User: The target is a 14-3-3 domain-containing protein from Nematocera, possibly just one domain of it, and the design is an 81-residue minibinder.

Target sequence: MSSVDKEELVQKAKLAEQSERYDDMAQAMKSVTETGVELSNEERNLLSVAYKNVVGARSFIEREAKKIFLAL

Starting design: SKKEAVKELLDERKEAIEEAKESKDPDLLIELLYEIVKEAPDDITENEFYDVVSPEFPGRLQLFFALILGEAMEEKERERQ

A model of the two together, with the target as the first chain:
Amino acid sequence: MSSVDKEELVQKAKLAEQSERYDDMAQAMKSVTETGVELSNEERNLLSVAYKNVVGARSFIEREAKKIFLAL
Amino acid sequence: SKKEAVKELLDERKEAIEEAKESKDPDLLIELLYEIVKEAPDDITENEFYDVVSPEFPGRLQLFFALILGEAMEEKERERQ
Repeated sequence: MSSVDKEELVQKAKLAEQSERYDDMAQAMKSVTETGVELSNEERNLLSVAYKNVVGARSFIEREAKKIFLAL
Repeated sequence: SKKEAVKELLDERKEAIEEAKESKDPDLLIELLYEIVKEAPDDITENEFYDVVSPEFPGRLQLFFALILGEAMEEKERERQ
């Protein structure tokens, strides 16, 4: 058994950014948020960059934020 | 200071924010956050904003706030152009 740790997910997000695969970047950073509730400044900035660059960004961001809010 | 201005904006809306949290209506809370960002000093950075506001959004609400703050500040910048 193993689970992907946060450092591997962050590296995956950075590689996706270099390739301009922002949907992949967003998915990697979403997975980072699922490992814990506190993000470092670097992780928060990566999350922001990823979500800003997704097609339909505002609606996507609001939808994801609503999911987080309702899962409380 | 910039941080104090944001704190006053939060205090002015404290009852509305708590009501939005209790009603479980994310759209209401999102609208309040957009309004606060619009009125905040234009030169505040996202990290400074986060530092002031994050105590009001504990736990997983911090993730909600981080996402909405980023979009709200981007929207404000687009409106300035």

How does the design sit on the target?

Expert: It uses three of its helices. From helix 4, Leu61, Leu63, Phe64 and Leu67 cover a largely hydrophobic target surface that includes Leu47, Tyr51, Ala65, Ile68 and Phe69. Helix 2 lies against target Arg58, Lys66 and Phe69, and helix 3 meets target Arg44. Binder Asp27, Glu74 and Glu75 form salt bridges with target Lys66, Lys52 and Arg58, respectively.

All structures here are computed, and each swap's effect is inferred from those predictions rather than measured. Each candidate is built on and compared with the baseline, the best design so far.

User: What happens with Lys21Leu, Leu29Arg, Glu46Leu and Leu67Phe in the binder?

Expert: Predicted affinity falls, and the candidate has no reliable placement. Binder Leu29 normally rests on target Phe69, and Leu67 fits against target Leu47 and Tyr51. A charge at the first site or a rigid ring at the second could disturb that packing, but the four swaps cannot be separated.

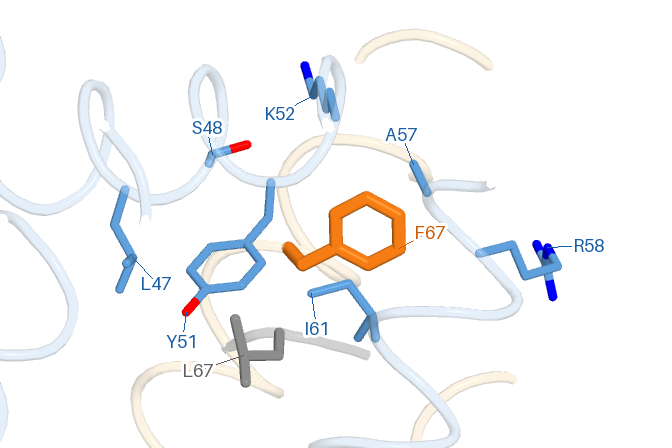
Leu67Phe near target Leu47, Tyr51 and Ile61, with the old side chain gray, the new one orange and target residues blue. These views use one predicted model apiece and draw its polar contacts as dashes; the text follows the consensus of the predictions, so the two can differ.

User: And Tyr34Asp with Asn47Trp?

Expert: This pair lowers predicted affinity and leaves the binding position uncertain. In the baseline, Tyr34 lies against target Arg58 and Asn47 hydrogen-bonds to target Arg44. Aspartate may offer too little packing surface, or tryptophan may crowd a polar contact.

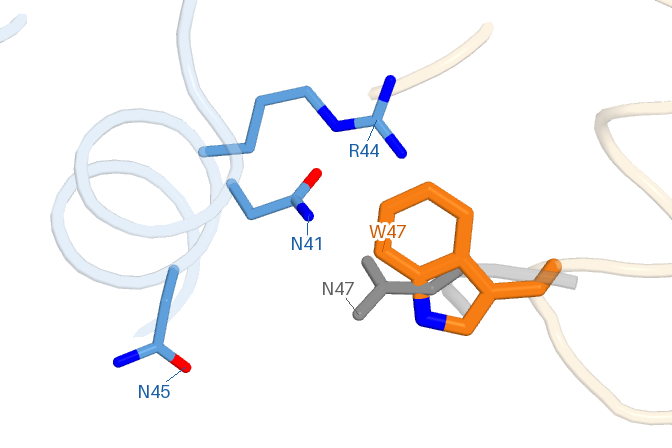
Asn47Trp beside target Asn41, Arg44 and Asn45.

User: What about Ala66Arg and Leu67Val?

Expert: Modelled affinity falls, with no dependable complex to inspect. Binder Ala66 has no steady partner, whereas Leu67 reaches target Leu47, Tyr51, Glu64 and Ala65. Valine may be too short for that span, and arginine could be repelled by target Arg44.

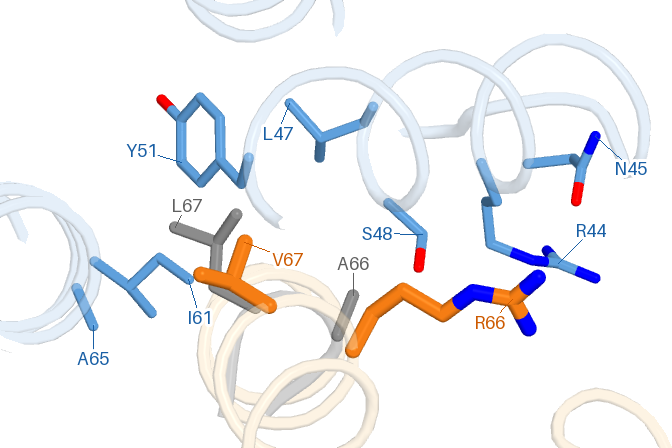
Leu67Val and Ala66Arg near target Arg44, Leu47 and Tyr51.

User: How do Tyr34Asn, Tyr50Asn, Leu61Glu and Leu63Gln fare together?

Expert: Expected affinity drops, and no clear arrangement emerges. Binder Leu61 ordinarily covers target Phe69 and Leu72, Leu63 meets target Thr33, Leu39 and Ile68, and the tyrosines rest on target arginines. Making them all polar or charged probably sacrifices useful packing.

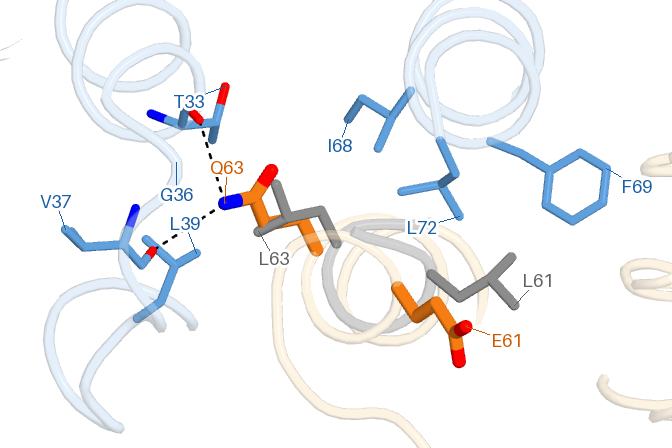
Leu63Gln and Leu61Glu with target Thr33, Leu39, Ile68, Phe69 and Leu72.

User: What do Ala20Arg and Glu46Gln do?

Expert: They bring predicted affinity down, and the binder's placement becomes doubtful. Binder Ala20 only grazes target Phe69, as Glu46 does target Ser48 and Lys52. Such light contacts do not explain the result.

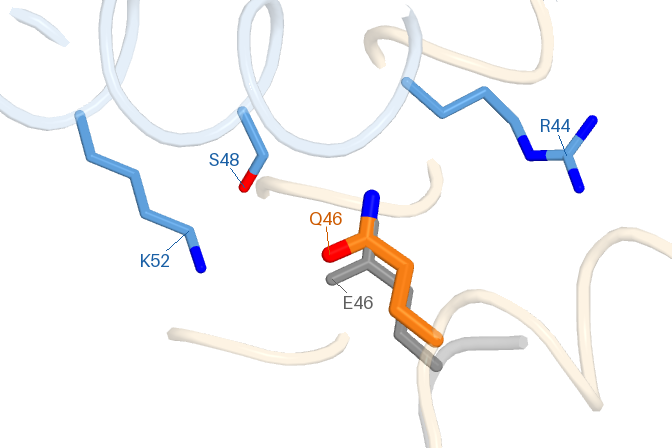
Glu46Gln near target Arg44, Ser48 and Lys52.

User: And Tyr50Trp with Ile68Leu?

Expert: Predicted affinity holds about steady. Tryptophan rests on target Arg44 as tyrosine does. The new leucine keeps the contact with target Ala65 and adds target Ile61 and Glu62, while binder Glu46 gains a salt bridge to target Arg44. The added contacts bring no clear benefit, so the starting design remains the baseline.

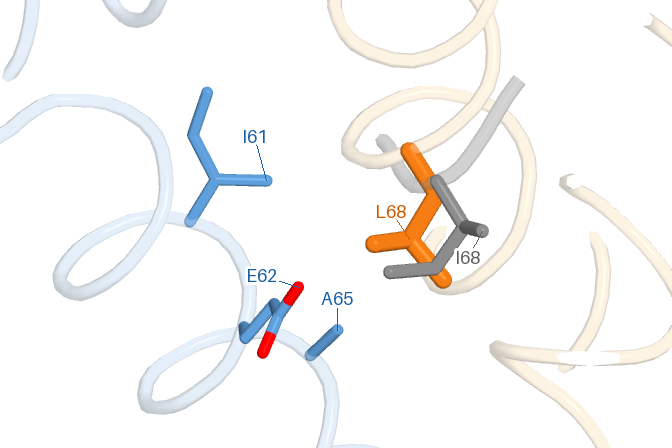
Ile68Leu beside target Ile61, Glu62 and Ala65.

User: What comes of Gln62Asn and Leu67Gln?

Expert: Computed affinity falls, without a trustworthy pose. Binder Gln62 merely brushes target Glu38, so the likelier cause is Leu67Gln, which puts a polar amide into mostly hydrophobic surroundings.

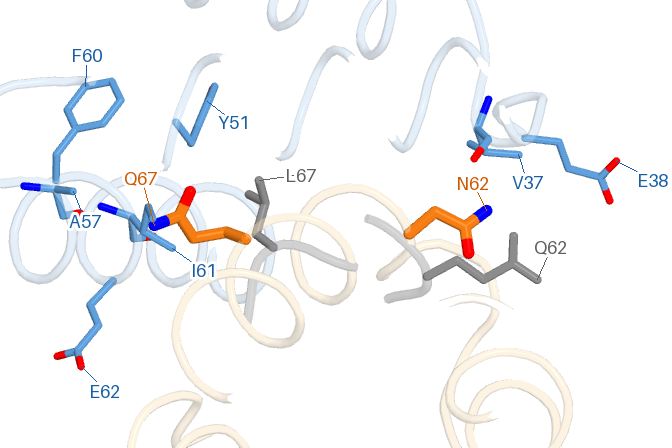
Leu67Gln and Gln62Asn laid onto the baseline's pose, with target Glu38, Tyr51 and Ile61.

User: What about Tyr34Arg alone?

Expert: Predicted affinity rises. Where tyrosine leans on target Arg58, arginine forms a salt bridge with target Glu62. It also sits near the positive charge of target Arg58, but the attraction apparently outweighs that cost. This candidate becomes the baseline.

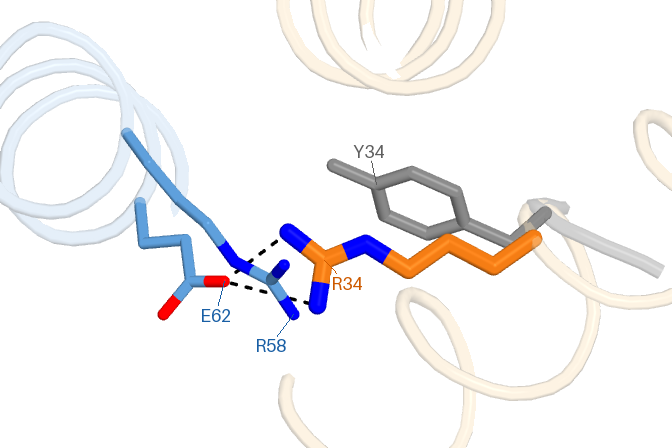
Tyr34Arg with target Arg58 and Glu62.

User: And Leu67Asn alone?

Expert: Predicted affinity falls sharply, and the binder cannot be placed reliably. This isolates the leucine that contacts target Leu47, Tyr51 and Ala65. Asparagine is polar and costly to strip of water, so the site probably needs a nonpolar side chain.

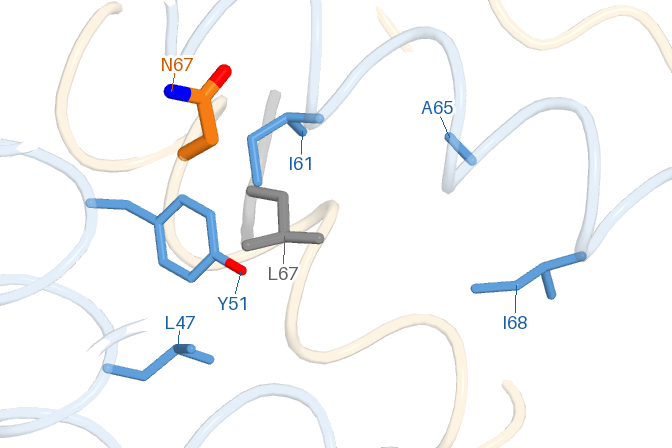
Leu67Asn among target Leu47, Tyr51, Ile61, Ala65 and Ile68.

User: How about Lys21Arg, Ile30Val, Arg34Lys and Asn47Leu?

Expert: There is a large fall in modelled affinity, and the complex is unresolved. Valine could weaken binder Ile30's packing against target Lys66, and lysine may not reproduce arginine's bridge to target Glu62. Binder Lys21 and Asn47 make only glancing contacts in this baseline, though their swaps may also contribute.

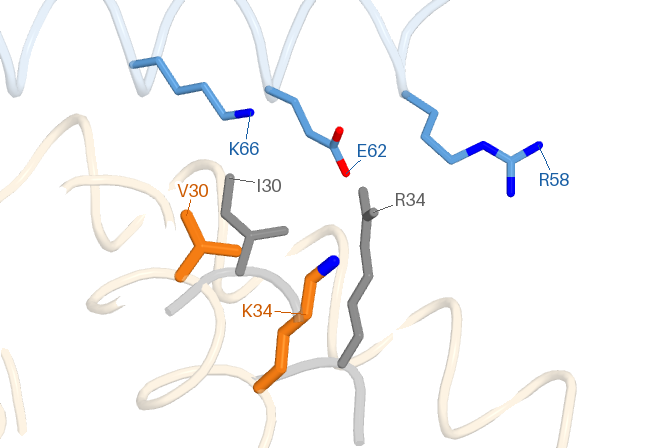
Arg34Lys and Ile30Val near target Arg58, Glu62 and Lys66.

User: What happens with Leu63Tyr and Ile68Lys?

Expert: Expected affinity drops steeply, leaving no credible pose. Binder Leu63 nestles against target Thr33, Leu39 and Ile68, where tyrosine may be too large. The binder's own Ile68 touches target Ala65, which offers nothing to balance a lysine's charge.

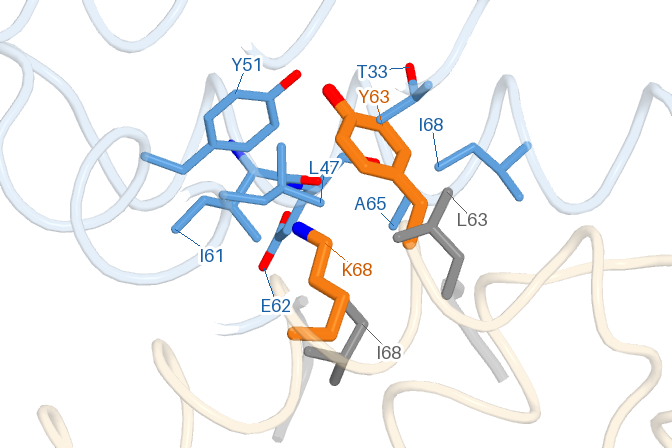
Leu63Tyr and Ile68Lys laid onto the baseline's pose, with target Thr33, Ala65 and Ile68.

User: And Leu29Phe, Gly70Ala, Glu71Pro and Glu74Arg?

Expert: Together they lower predicted affinity greatly and leave the geometry uncertain. Binder Glu71 lies against target Arg58 and Ile61, and proline there could distort helix 4. Glu74Arg puts a positive charge beside target Lys52. Either is a plausible cause, but neither is tested alone.

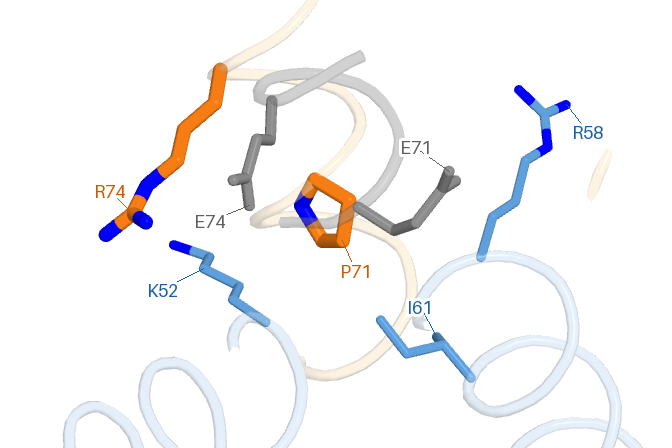
Glu71Pro and Glu74Arg near target Lys52, Arg58 and Ile61.

User: What do Leu63Val and Phe64Ile give?

Expert: A large rise in predicted affinity. Valine keeps only target Thr33 of leucine's partners, while isoleucine retains target Ala65 and Phe69 and adds target Ile68. Binder Arg34 now packs against target Arg58 and binder Arg60 against target Ile68, although binder Ala66 and Ile68 lose contact with target Arg44 and Ala65, respectively. The smaller side chains may let helix 4 seat more comfortably. Both swaps enter the baseline.

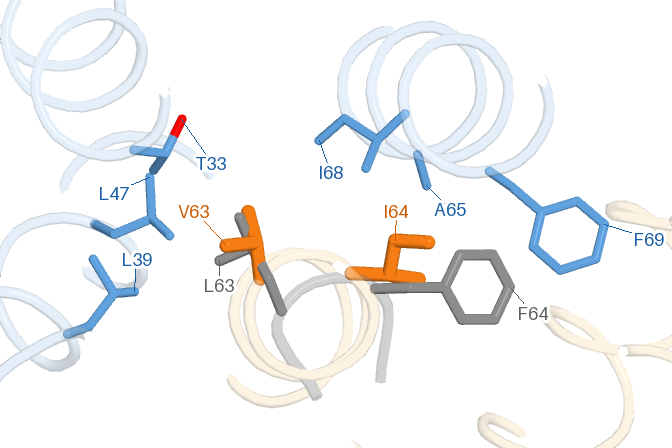
Leu63Val and Phe64Ile with target Thr33, Ala65, Ile68 and Phe69.

User: What about Ser23Lys, Glu31Asp, Gln62Asn and Ile64Phe?

Expert: Computed affinity falls a long way, despite a new hydrogen bond from binder Asn62 to target Glu38. The restored phenylalanine loses target Ile68, and the packing just gained by binder Arg34 and Arg60 disappears. Binder positions 23 and 31 have no steady partners before or after. This reversal suggests that Ile64 matters, without isolating it.

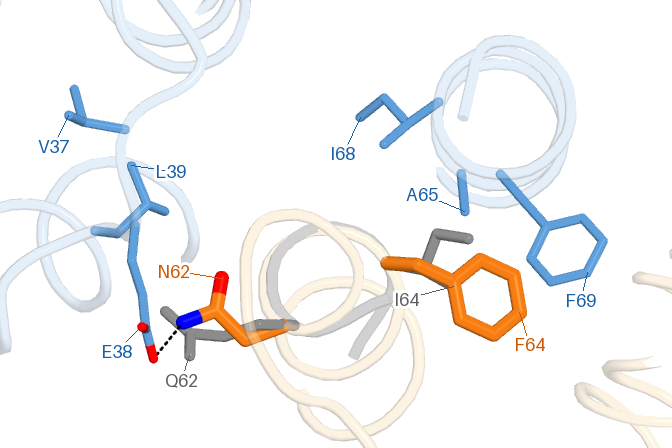
Ile64Phe and Gln62Asn near target Glu38, Ala65, Ile68 and Phe69.

User: How does Arg60Leu fare?

Expert: It cuts predicted affinity sharply, and no convincing complex remains. Binder Arg60 hydrogen-bonds to the backbone of target Thr33 while lying along target Ile68 and Leu72. Leucine is shorter and its side chain cannot donate that bond, which likely explains the loss.

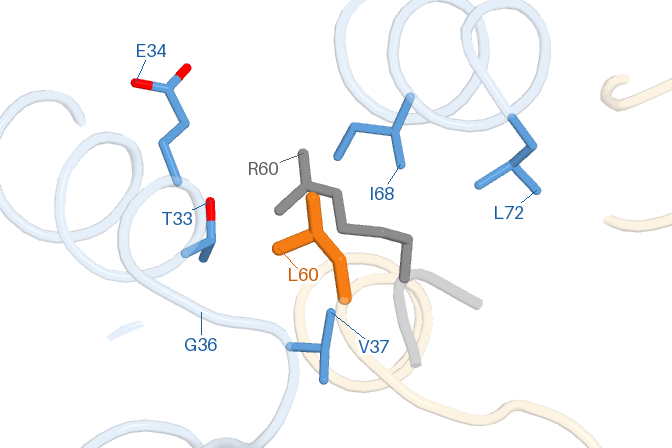
Arg60Leu laid onto the baseline's pose, with target Thr33, Ile68 and Leu72.

User: And Arg34Ala with Tyr50Lys?

Expert: Modelled affinity falls steeply, with the binder's position unclear. Alanine can neither bridge to target Glu62 nor cover target Arg58 as arginine does. Lysine replaces a ring resting on target Arg44 with a like charge. Either swap could be costly.

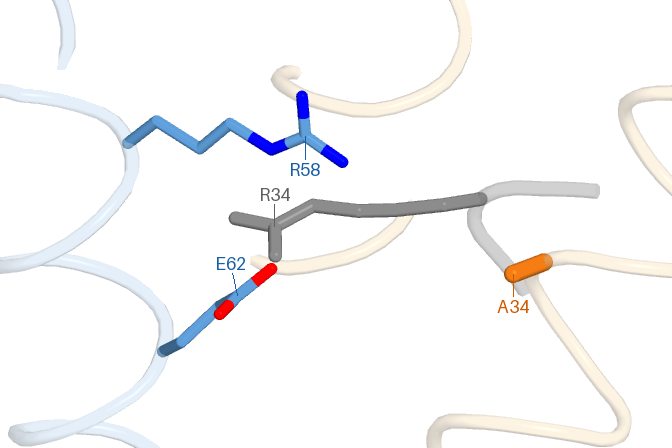
Arg34Ala beside target Arg58 and Glu62.

User: What comes of Glu56His and Leu67Met?

Expert: With this pair, predicted affinity rises. Methionine keeps target Leu47, Tyr51 and Glu64 and trades target Ala65 for Ile68. Its flexible, nonpolar chain may suit a site where phenylalanine, valine and the amides all appear in losing candidates. Binder position 56 has no steady contact either way, but could still contribute. Binder Arg34 loses its packing against target Glu62 while keeping the salt bridge, and binder Glu46 loses a bridge to target Lys52. Both swaps carry forward.

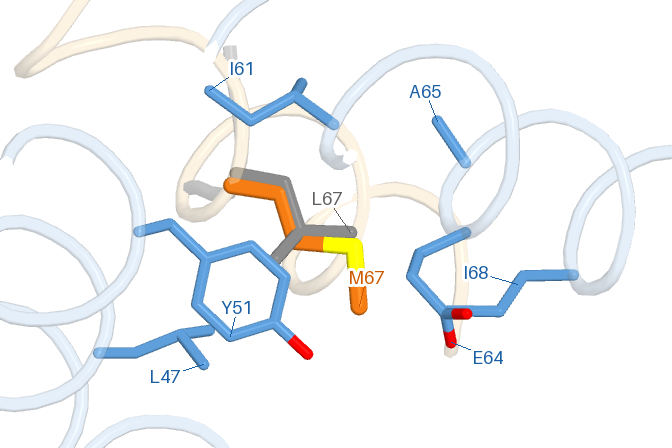
Leu67Met among target Leu47, Tyr51, Glu64, Ala65 and Ile68.

User: What about Arg34Trp, Tyr50Phe, Gln62Asn and Ala66Val?

Expert: Expected affinity rises, and all four join the baseline. Tryptophan gives up the bridge to target Glu62 but lies against target Arg58 without arginine's repulsion. Phenylalanine stays on target Arg44, binder position 62 lets go of it, and valine turns a faint contact into packing against target Arg44 and Leu47.

Elsewhere, binder Asn47 hydrogen-bonds to target Arg44 and binder Glu71 reaches target Ala57. On the other hand, binder Lys38 approaches the like-charged target Arg58, and binder Gly70 loses a backbone hydrogen bond to target Ser48. Better nonpolar packing may account for the gain, though no single swap can take credit.

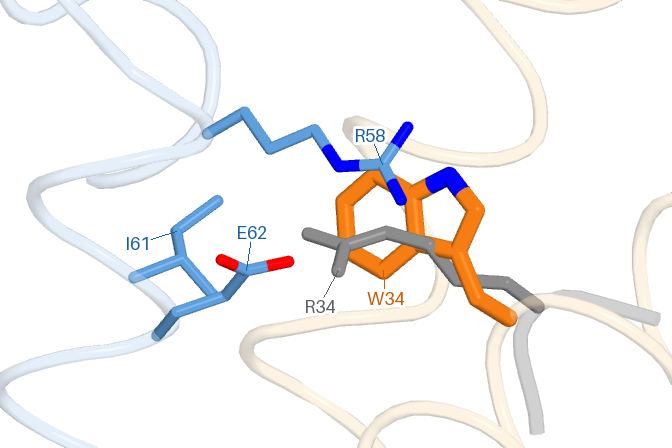
Arg34Trp with target Arg58, Ile61 and Glu62.

User: And Pro26Gly?

Expert: Predicted affinity falls, so the baseline stays. Proline sits against target Lys66, Phe69 and Leu70, whereas glycine only skims the first two. Binder Glu74 also loses its salt bridge to target Lys52. Removing the ring probably costs both packing surface and rigidity in helix 2.

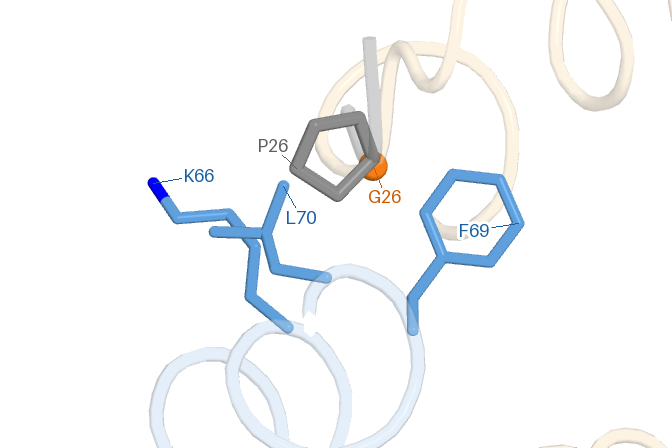
Pro26Gly near target Lys66, Phe69 and Leu70.

User: Which design is best overall?

Expert: The one carrying Tyr34Trp, Tyr50Phe, Glu56His, Gln62Asn, Leu63Val, Phe64Ile, Ala66Val and Leu67Met. Its predicted affinity is far above the starting design's, and its interface is modelled with confidence.

Final design: SKKEAVKELLDERKEAIEEAKESKDPDLLIELLWEIVKEAPDDITENEFFDVVSPHFPGRLNVIFVMILGEAMEEKERERQ

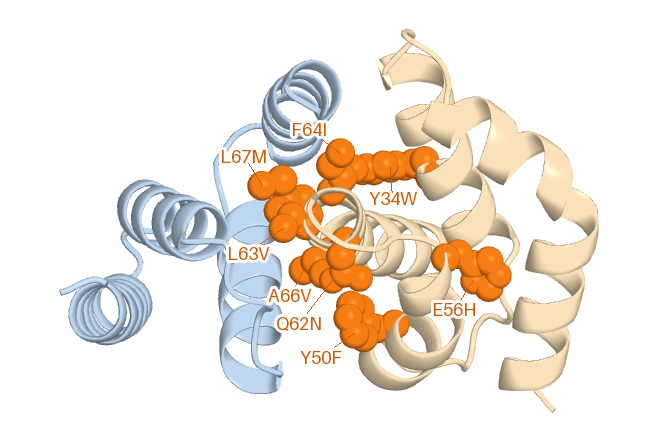
The whole final complex, with the target pale blue, the binder pale orange and side chains that differ from the start as orange spheres.

User: What does this target want from a binder?

Expert: The predictions favor a nonpolar, aliphatic face on helix 4. That means Leu61 against target Phe69 and Leu72, the compact Val63 and Ile64 pair against target Thr33, Ala65, Ile68 and Phe69, and methionine or leucine at binder position 67 against target Tyr51. Binder Val66 extends this face, and binder Arg60 appears important for its reach and its hydrogen bond to the target backbone.

Around that core, they favor binder Pro26, Leu29 and Ile30 over target Lys66 and Phe69, and an aromatic ring at binder position 50 on target Arg44. Binder position 34 suits a large side chain, either tryptophan on target Arg58 or arginine bridging to target Glu62. The best design also keeps Asp27, Glu74 and Glu75 paired with target Lys66, Lys52 and Arg58.

The clearest swaps to avoid are Leu67Asn, Arg60Leu and Pro26Gly, each of which lowers predicted affinity alone. Combined swaps argue less directly against charges or bulky rings on helix 4's nonpolar face, proline within that helix, and positive charges at binder positions 50 and 74.